# A nanobody against a TetR family regulator

The starting design is a 113-residue nanobody that sits across two helical stretches of a TetR family transcriptional regulator from Marinobacter mobilis. Every structure and outcome here is a computed view of the interface, and none comes from the bench.

Target sequence: MLIEQANQDLTARIIAEASTDNGLHQRIEEGIRAYFAWGSEMGPVAYGIYREGFDEKSPAWRYRQQTISAVITIIRQQLNVLGFRHVSCLSIETLVGWIESAGATLFRHYPVAADTVEEQRELTTQMVKVMLDVVLEKN

Starting nanobody: DVQLQASGGGSVQAGGSLRLSCVASQNILSFLYMGWYRQVPGSQRERVALIYKNSASYAGSVEGRFTISRDNAKNSIYLQMNNLKPEDSAVYYCRALDEDDYWGQGTQVTVSS

Modelled complex:
Amino acid sequence: MLIEQANQDLTARIIAEASTDNGLHQRIEEGIRAYFAWGSEMGPVAYGIYREGFDEKSPAWRYRQQTISAVITIIRQQLNVLGFRHVSCLSIETLVGWIESAGATLFRHYPVAADTVEEQRELTTQMVKVMLDVVLEKN
Amino acid sequence: DVQLQASGGGSVQAGGSLRLSCVASQNILSFLYMGWYRQVPGSQRERVALIYKNSASYAGSVEGRFTISRDNAKNSIYLQMNNLKPEDSAVYYCRALDEDDYWGQGTQVTVSS
């Protein structure tokens, strides 16, 4: 199924970037890069996949849940190693939601220039790093 | 508890091939992903190959020469290493990850000129 293949490809890219032994901020940056690269390759279809992922009756909903679960697993493992076991799954889900929304906002407007995609990716990365630092300090 | 047993290392001349095996003590479908890493003394461990469901990814230095695969019935993953080079010499470790991080004991690969 096309939606299944697209979601599994996204998850595989995120896992490939996160499986290196880089620092937490680097791993987040590479995960965001993988998501934006995936969106650029999907083009306008990426926004449709995003929208379908919120419909519980759509297969895309289940595949989105699998992707989110995989991302949470990876981040929790990394935070556990770093001693941040107190960070809730809800906080992690919220961060993932911000990244997803930033991508979807861009995907609505495809096709766009490569420089615009890179600017949005850099902004998203900077915002998420700041948000993560707040979450880690508060806990 | 989860145990990973890596084997298949050895000595080979440049251009040769080796096949590494890693057997898990439990159903490997329970892990998010599995992979192969390598380490040269004095360096950080580096990812060589990774398998997630039906997707495989590779370090650029081994792409086209190495192939990761799995056999769910045998709870095993494999690394087929072709056209080996002296810079591939390292201890190779298998890894499995869920919310916990599991590593095998490693197997030595030595490639001579």

Residues are numbered sequentially along each chain, without an antibody numbering scheme.

On the first helix, the target's I15 is surrounded by binder residues L32 and Y33 of CDR1 and L50 and Y52 of CDR2. Nearby, the target's S19 forms hydrogen bonds with framework residues Y37 and R47 and with R95 of CDR3. On the second helix, binder L32 rests against A70, T73 and I74, binder L97 lies on Q77, and binder K53 hydrogen-bonds to Q66. Each mutant is made from the best design so far, the running best, and compared with it.

## The CDR2 edge and CDR1

S57N is a predicted gain for binding. The binder's serine, in CDR2, only grazes the target's A16, and the longer asparagine brushes A12 and R13 as well. Elsewhere, binder Y37 settles against target S19 and binder Q44 against D21, while binder Y52 trades A12 for A70. The asparagine's own contacts are too light to explain the result, so the benefit may come from a small shift in how the nanobody sits. S57N is carried forward.

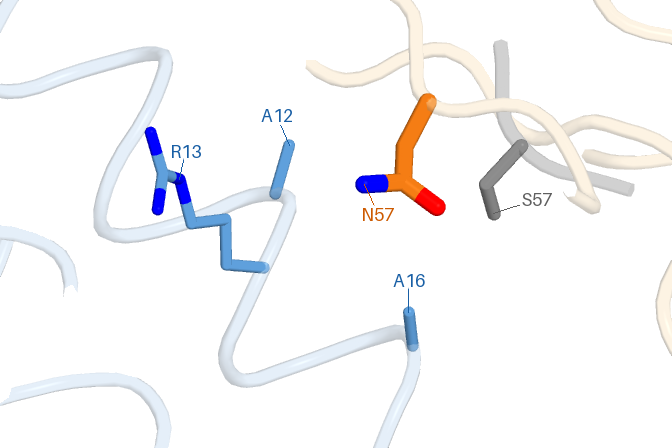
S57N beside target A12, R13 and A16, with the old side chain in gray, the new one in orange and the target's residues in blue. Each close-up shows one of several predicted models, with close polar atoms joined by dashes; the discussion ignores those that don't recur across predictions.

After L32V and S55A together, the binder is predicted to hold the target far more tightly than the running best does. In CDR1, the leucine lies against target A70, T73 and I74, and the shorter valine keeps A70 and T73. In CDR2, alanine rests on target Q8 just as serine did, and binder K53 picks up contact with Q66. Smaller or less polar side chains may let the loops seat more comfortably, but neither mutation is tested alone, so the credit cannot be divided. Both are kept.

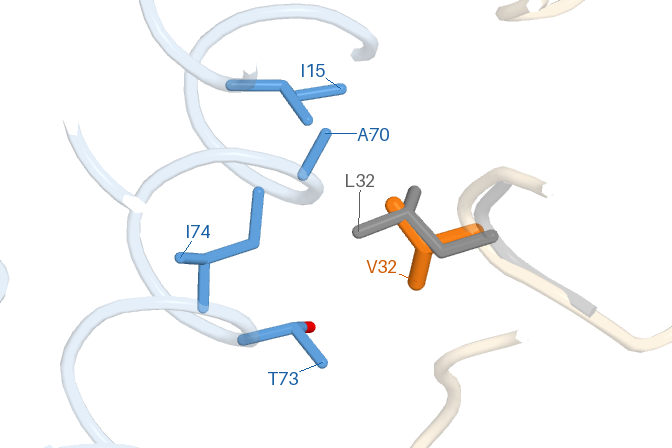
L32V with target I15, A70, T73 and I74.

The V32K mutant's affinity is estimated to be far lower than that of the running best. Valine offers a compact, nonpolar surface to the target's A70 and T73, whereas lysine leaves the complex without a reliable pose. A long, charged side chain is probably a poor match for a patch that accepts both leucine and valine. V32 stays.

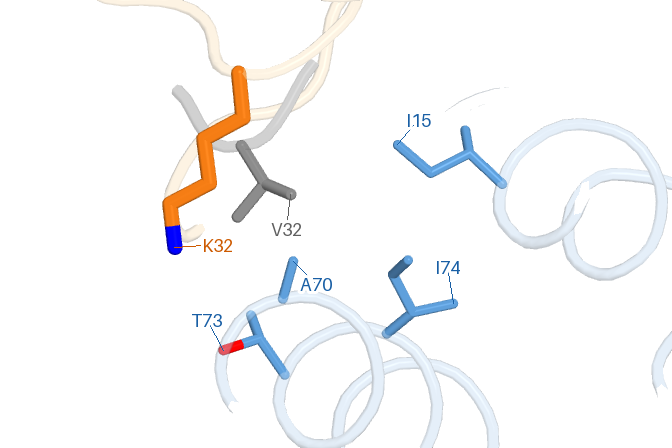
V32K with target I15, A70, T73 and I74.

## CDR3 and the surface around I15 and S19

By the calculation, R95L is a large loss for binding. The CDR3 arginine lies against target S19 and hydrogen-bonds to its backbone. Leucine is shorter and its side chain cannot donate a hydrogen bond, and no dependable placement emerges for the mutant. This suggests that the arginine helps anchor the nanobody at the end of the first helix. R95 is retained.

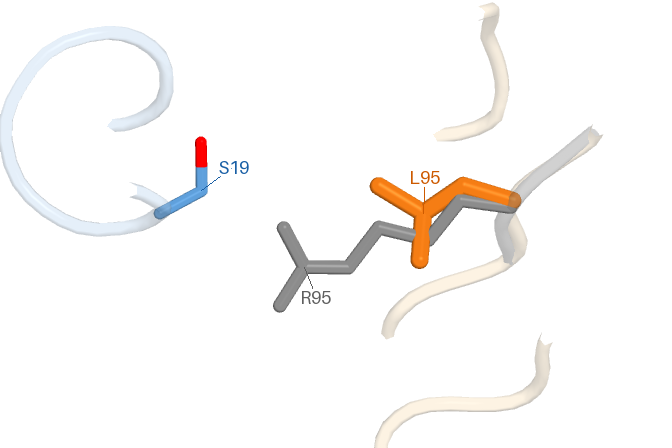
R95L near target S19, with the mutant laid onto the earlier design's pose.

With L97F, the binder's expected grip on the target is much looser than that of the running best. The CDR3 leucine sits against target Q77, but with phenylalanine the binding arrangement becomes uncertain. Both side chains are hydrophobic, so the likelier difficulty is shape: a broad, rigid ring may not fit beside the second helix. The mutation is dropped.

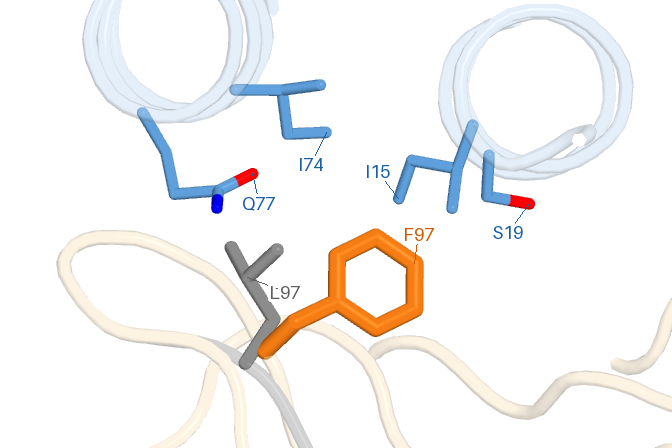
L97F among target I15, S19, I74 and Q77, with the mutant laid onto the earlier design's pose.

The Y33F mutant's computed affinity is higher than that of the running best. At this stage the CDR1 tyrosine touches target I15, while phenylalanine touches both I15 and S19. The mutation removes only a hydroxyl group. Burying a hydroxyl without a partner is costly, so the plain ring plausibly nestles more easily against this surface. Y33F joins the running best.

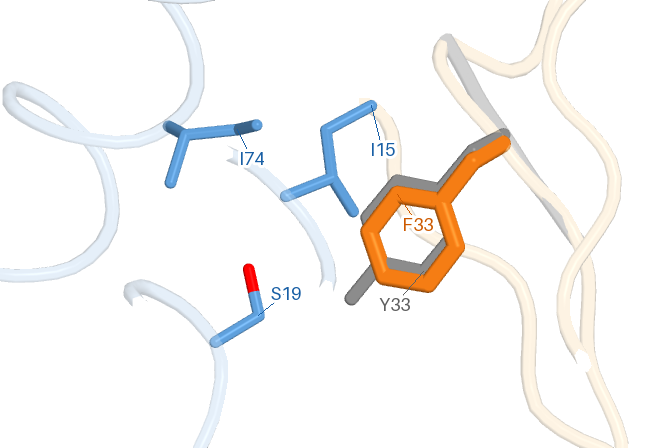
Y33F with target I15, S19 and I74.

The pair N54S and L97V reads as a gain in predicted binding. In CDR2, the asparagine hydrogen-bonds to target Q8 through its backbone, and serine keeps that bond while adding one from its side chain. In CDR3, valine retains leucine's contact with target Q77 and also meets I74. Binder F33 now reaches I74 too, although binder K53 leaves Q66.

Either the added hydrogen bond or the closer packing around I74 could be responsible. Set beside L97F, the result is consistent with position 97 suiting a compact aliphatic side chain. Both mutations are carried forward.

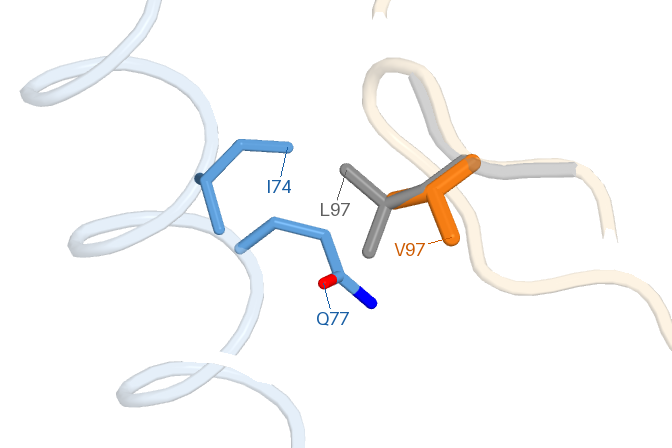
L97V with target I74 and Q77.

## CDR2 and the aromatic contacts

After Y52L and S54Y, the modelled hold on the target is far weaker than that of the running best. Binder Y52 spreads over target Q8, T11, A12 and I15 and reaches A70, bridging the two helices, while binder S54 hydrogen-bonds to Q8. The double mutant shrinks the first side chain and greatly enlarges the second, and it has no convincing pose. This comparison alone cannot say which mutation does the damage, and neither is kept.

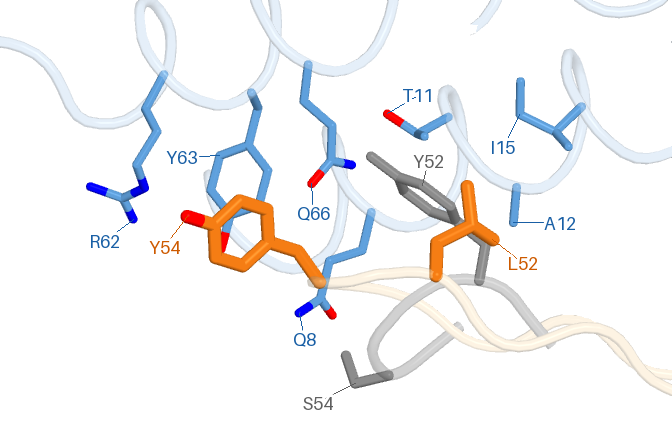
Y52L and S54Y with target Q8, T11, A12, I15, R62, Y63 and Q66.

For Y52L alone, the estimated affinity is far below that of the running best. Again the nanobody cannot be placed with confidence, so replacing the tyrosine is sufficient, and the effect of S54Y remains unknown. Leucine is hydrophobic but probably lacks the reach and flat face needed to span the target's surface from Q8 to A70. Y52 stays.

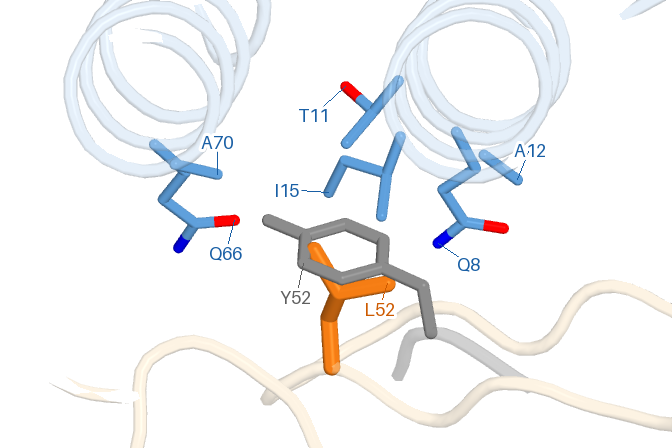
Y52L with target Q8, T11, A12, I15, Q66 and A70.

In the prediction, F33N is a heavy loss for binding. The binder's phenylalanine touches target I15, S19 and I74, linking the helices from CDR1. With asparagine, no trustworthy pose is found. A small polar amide presumably leaves the two isoleucines poorly covered. The mutation is discarded.

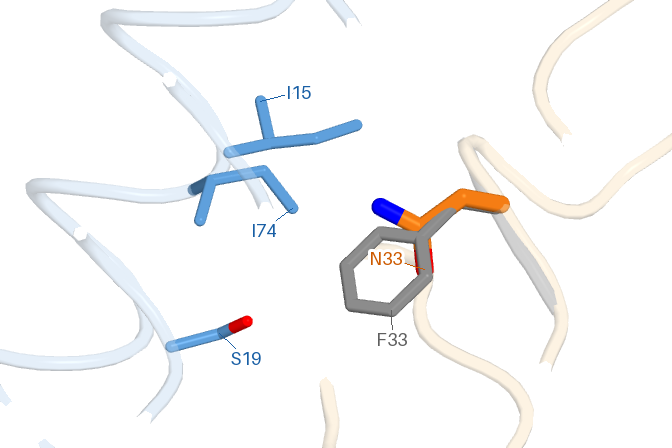
F33N near target I15, S19 and I74, with the mutant laid onto the earlier design's pose.

With F33T, the binder is expected to hold on much more loosely than the running best does. Threonine has a methyl group but little of the ring's bulk, and the contacts with target I15, S19 and I74 again give way to an unresolved pose. Tyrosine and phenylalanine both support a modelled interface here and the two small polar residues do not, which points to a need for a large, mostly nonpolar side chain. F33 is retained.

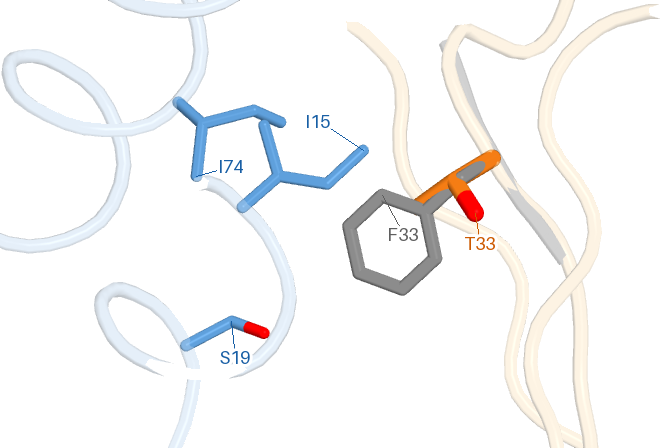
F33T near target I15, S19 and I74, with the mutant laid onto the earlier design's pose.

## The flanks and the first helix

The mutant carrying K53Y and D101Y has a far lower computed affinity than the running best. In CDR2, tyrosine lies against target Q8 as lysine did. In CDR3, the aspartate only skims target Q77 and Q78, and its replacement skims Q77 and V81. The two rings thus add little contact, while binder V97 loses its hold on target I74. Neither mutation is carried forward.

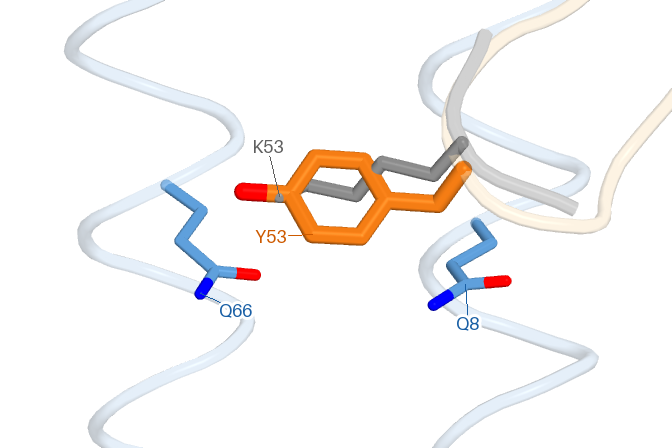
K53Y with target Q8 and Q66.

D101Y by itself is a large predicted loss for binding. This time the tyrosine does settle against target Q77 and V81, a fuller contact than the aspartate makes, yet binder V97 again parts from I74. The ring may pull CDR3 out of position, or the aspartate's charge may matter in a way the contacts do not show. D101Y is therefore enough to produce a large drop, and K53Y cannot be judged separately. D101 stays.

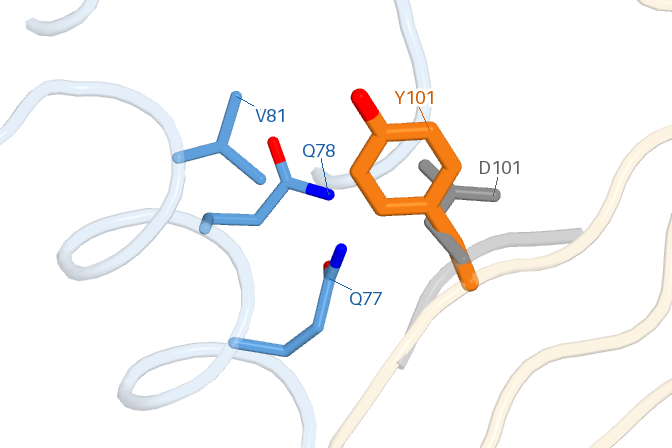
D101Y with target Q77, Q78 and V81.

After Y52N, the binder is predicted to hold the target far less firmly than the running best does. The tyrosine's broad contact with target Q8, T11, A12, I15 and A70 is replaced by no well-defined arrangement. Since polar asparagine and nonpolar leucine fare alike, the size and shape of the aromatic side chain seem to be what counts. Y52 is kept.

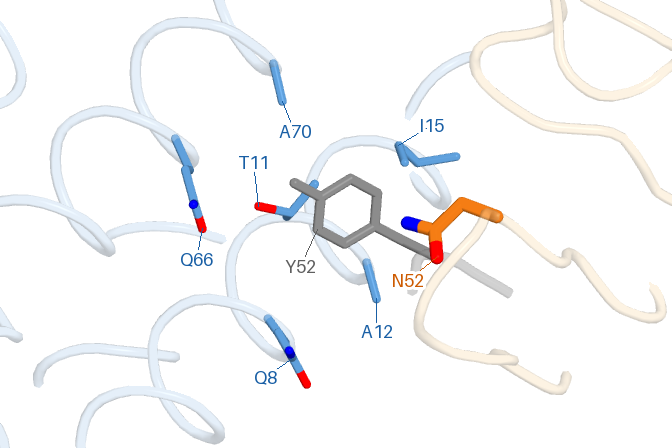
Y52N with target Q8, T11, A12, I15, Q66 and A70.

The L50F mutant's affinity is estimated to fall far short of that of the running best. In CDR2, phenylalanine touches the same target residues as leucine: A12, I15 and A16. Binder K53 regains Q66, and binder E99 forms a salt bridge with target R76. However, binder F33 loses target S19, binder Y52 loses A12, and binder R95 loses its hydrogen bond to the S19 backbone. The larger ring probably wedges the nanobody away from the first helix, at a cost the new contacts do not repay. L50 stays.

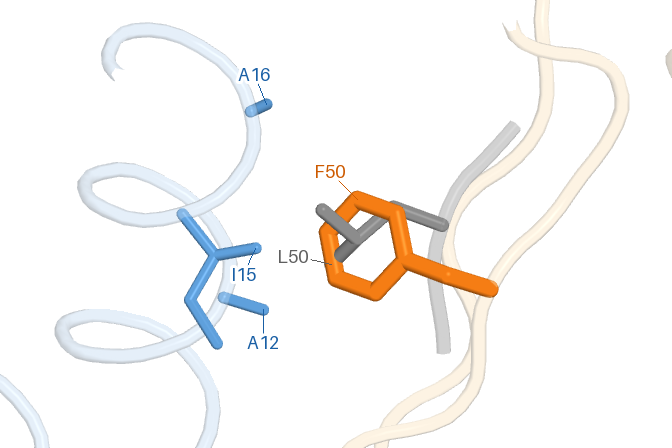
L50F with target A12, I15 and A16.

## What the target wants from a binder

The overall best design carries L32V, Y33F, N54S, S55A, S57N and L97V. Its interface is modelled with confidence, and its predicted binding is far better than that of the starting design.

Final nanobody: DVQLQASGGGSVQAGGSLRLSCVASQNILSFVFMGWYRQVPGSQRERVALIYKSAANYAGSVEGRFTISRDNAKNSIYLQMNNLKPEDSAVYYCRAVDEDDYWGQGTQVTVSS

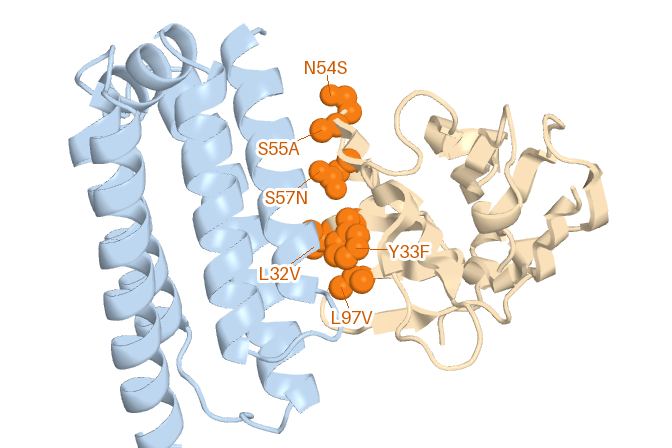
The final complex, with the target in pale blue, the binder in pale orange and the side chains that differ from the start as orange spheres.

The predictions favor a binder that covers the target's I15 and bridges the two helices with aromatic rings, phenylalanine at binder position 33 and tyrosine at 52. Around these they favor modest aliphatic side chains: leucine at 50 against target A12, I15 and A16, and valines at 32 and 97 against I74.

Polar contacts border this core. Binder R95 hydrogen-bonds to the backbone of target S19, binder S54 hydrogen-bonds to Q8, and framework Q44 and R45 meet target D21 with a hydrogen bond and a salt bridge. Of these, only R95 is replaced on its own. V32, S54, A55 and V97 all arrive in pairs, so their individual benefits are uncertain.

The predictions disfavor shrinking the rings at binder positions 33 and 52, placing lysine at 32, exchanging the arginine at 95 for leucine, and adding rings at 50, 97 or 101. On this surface, extra bulk appears not to pay when it disturbs the contacts with the target's S19 and I74.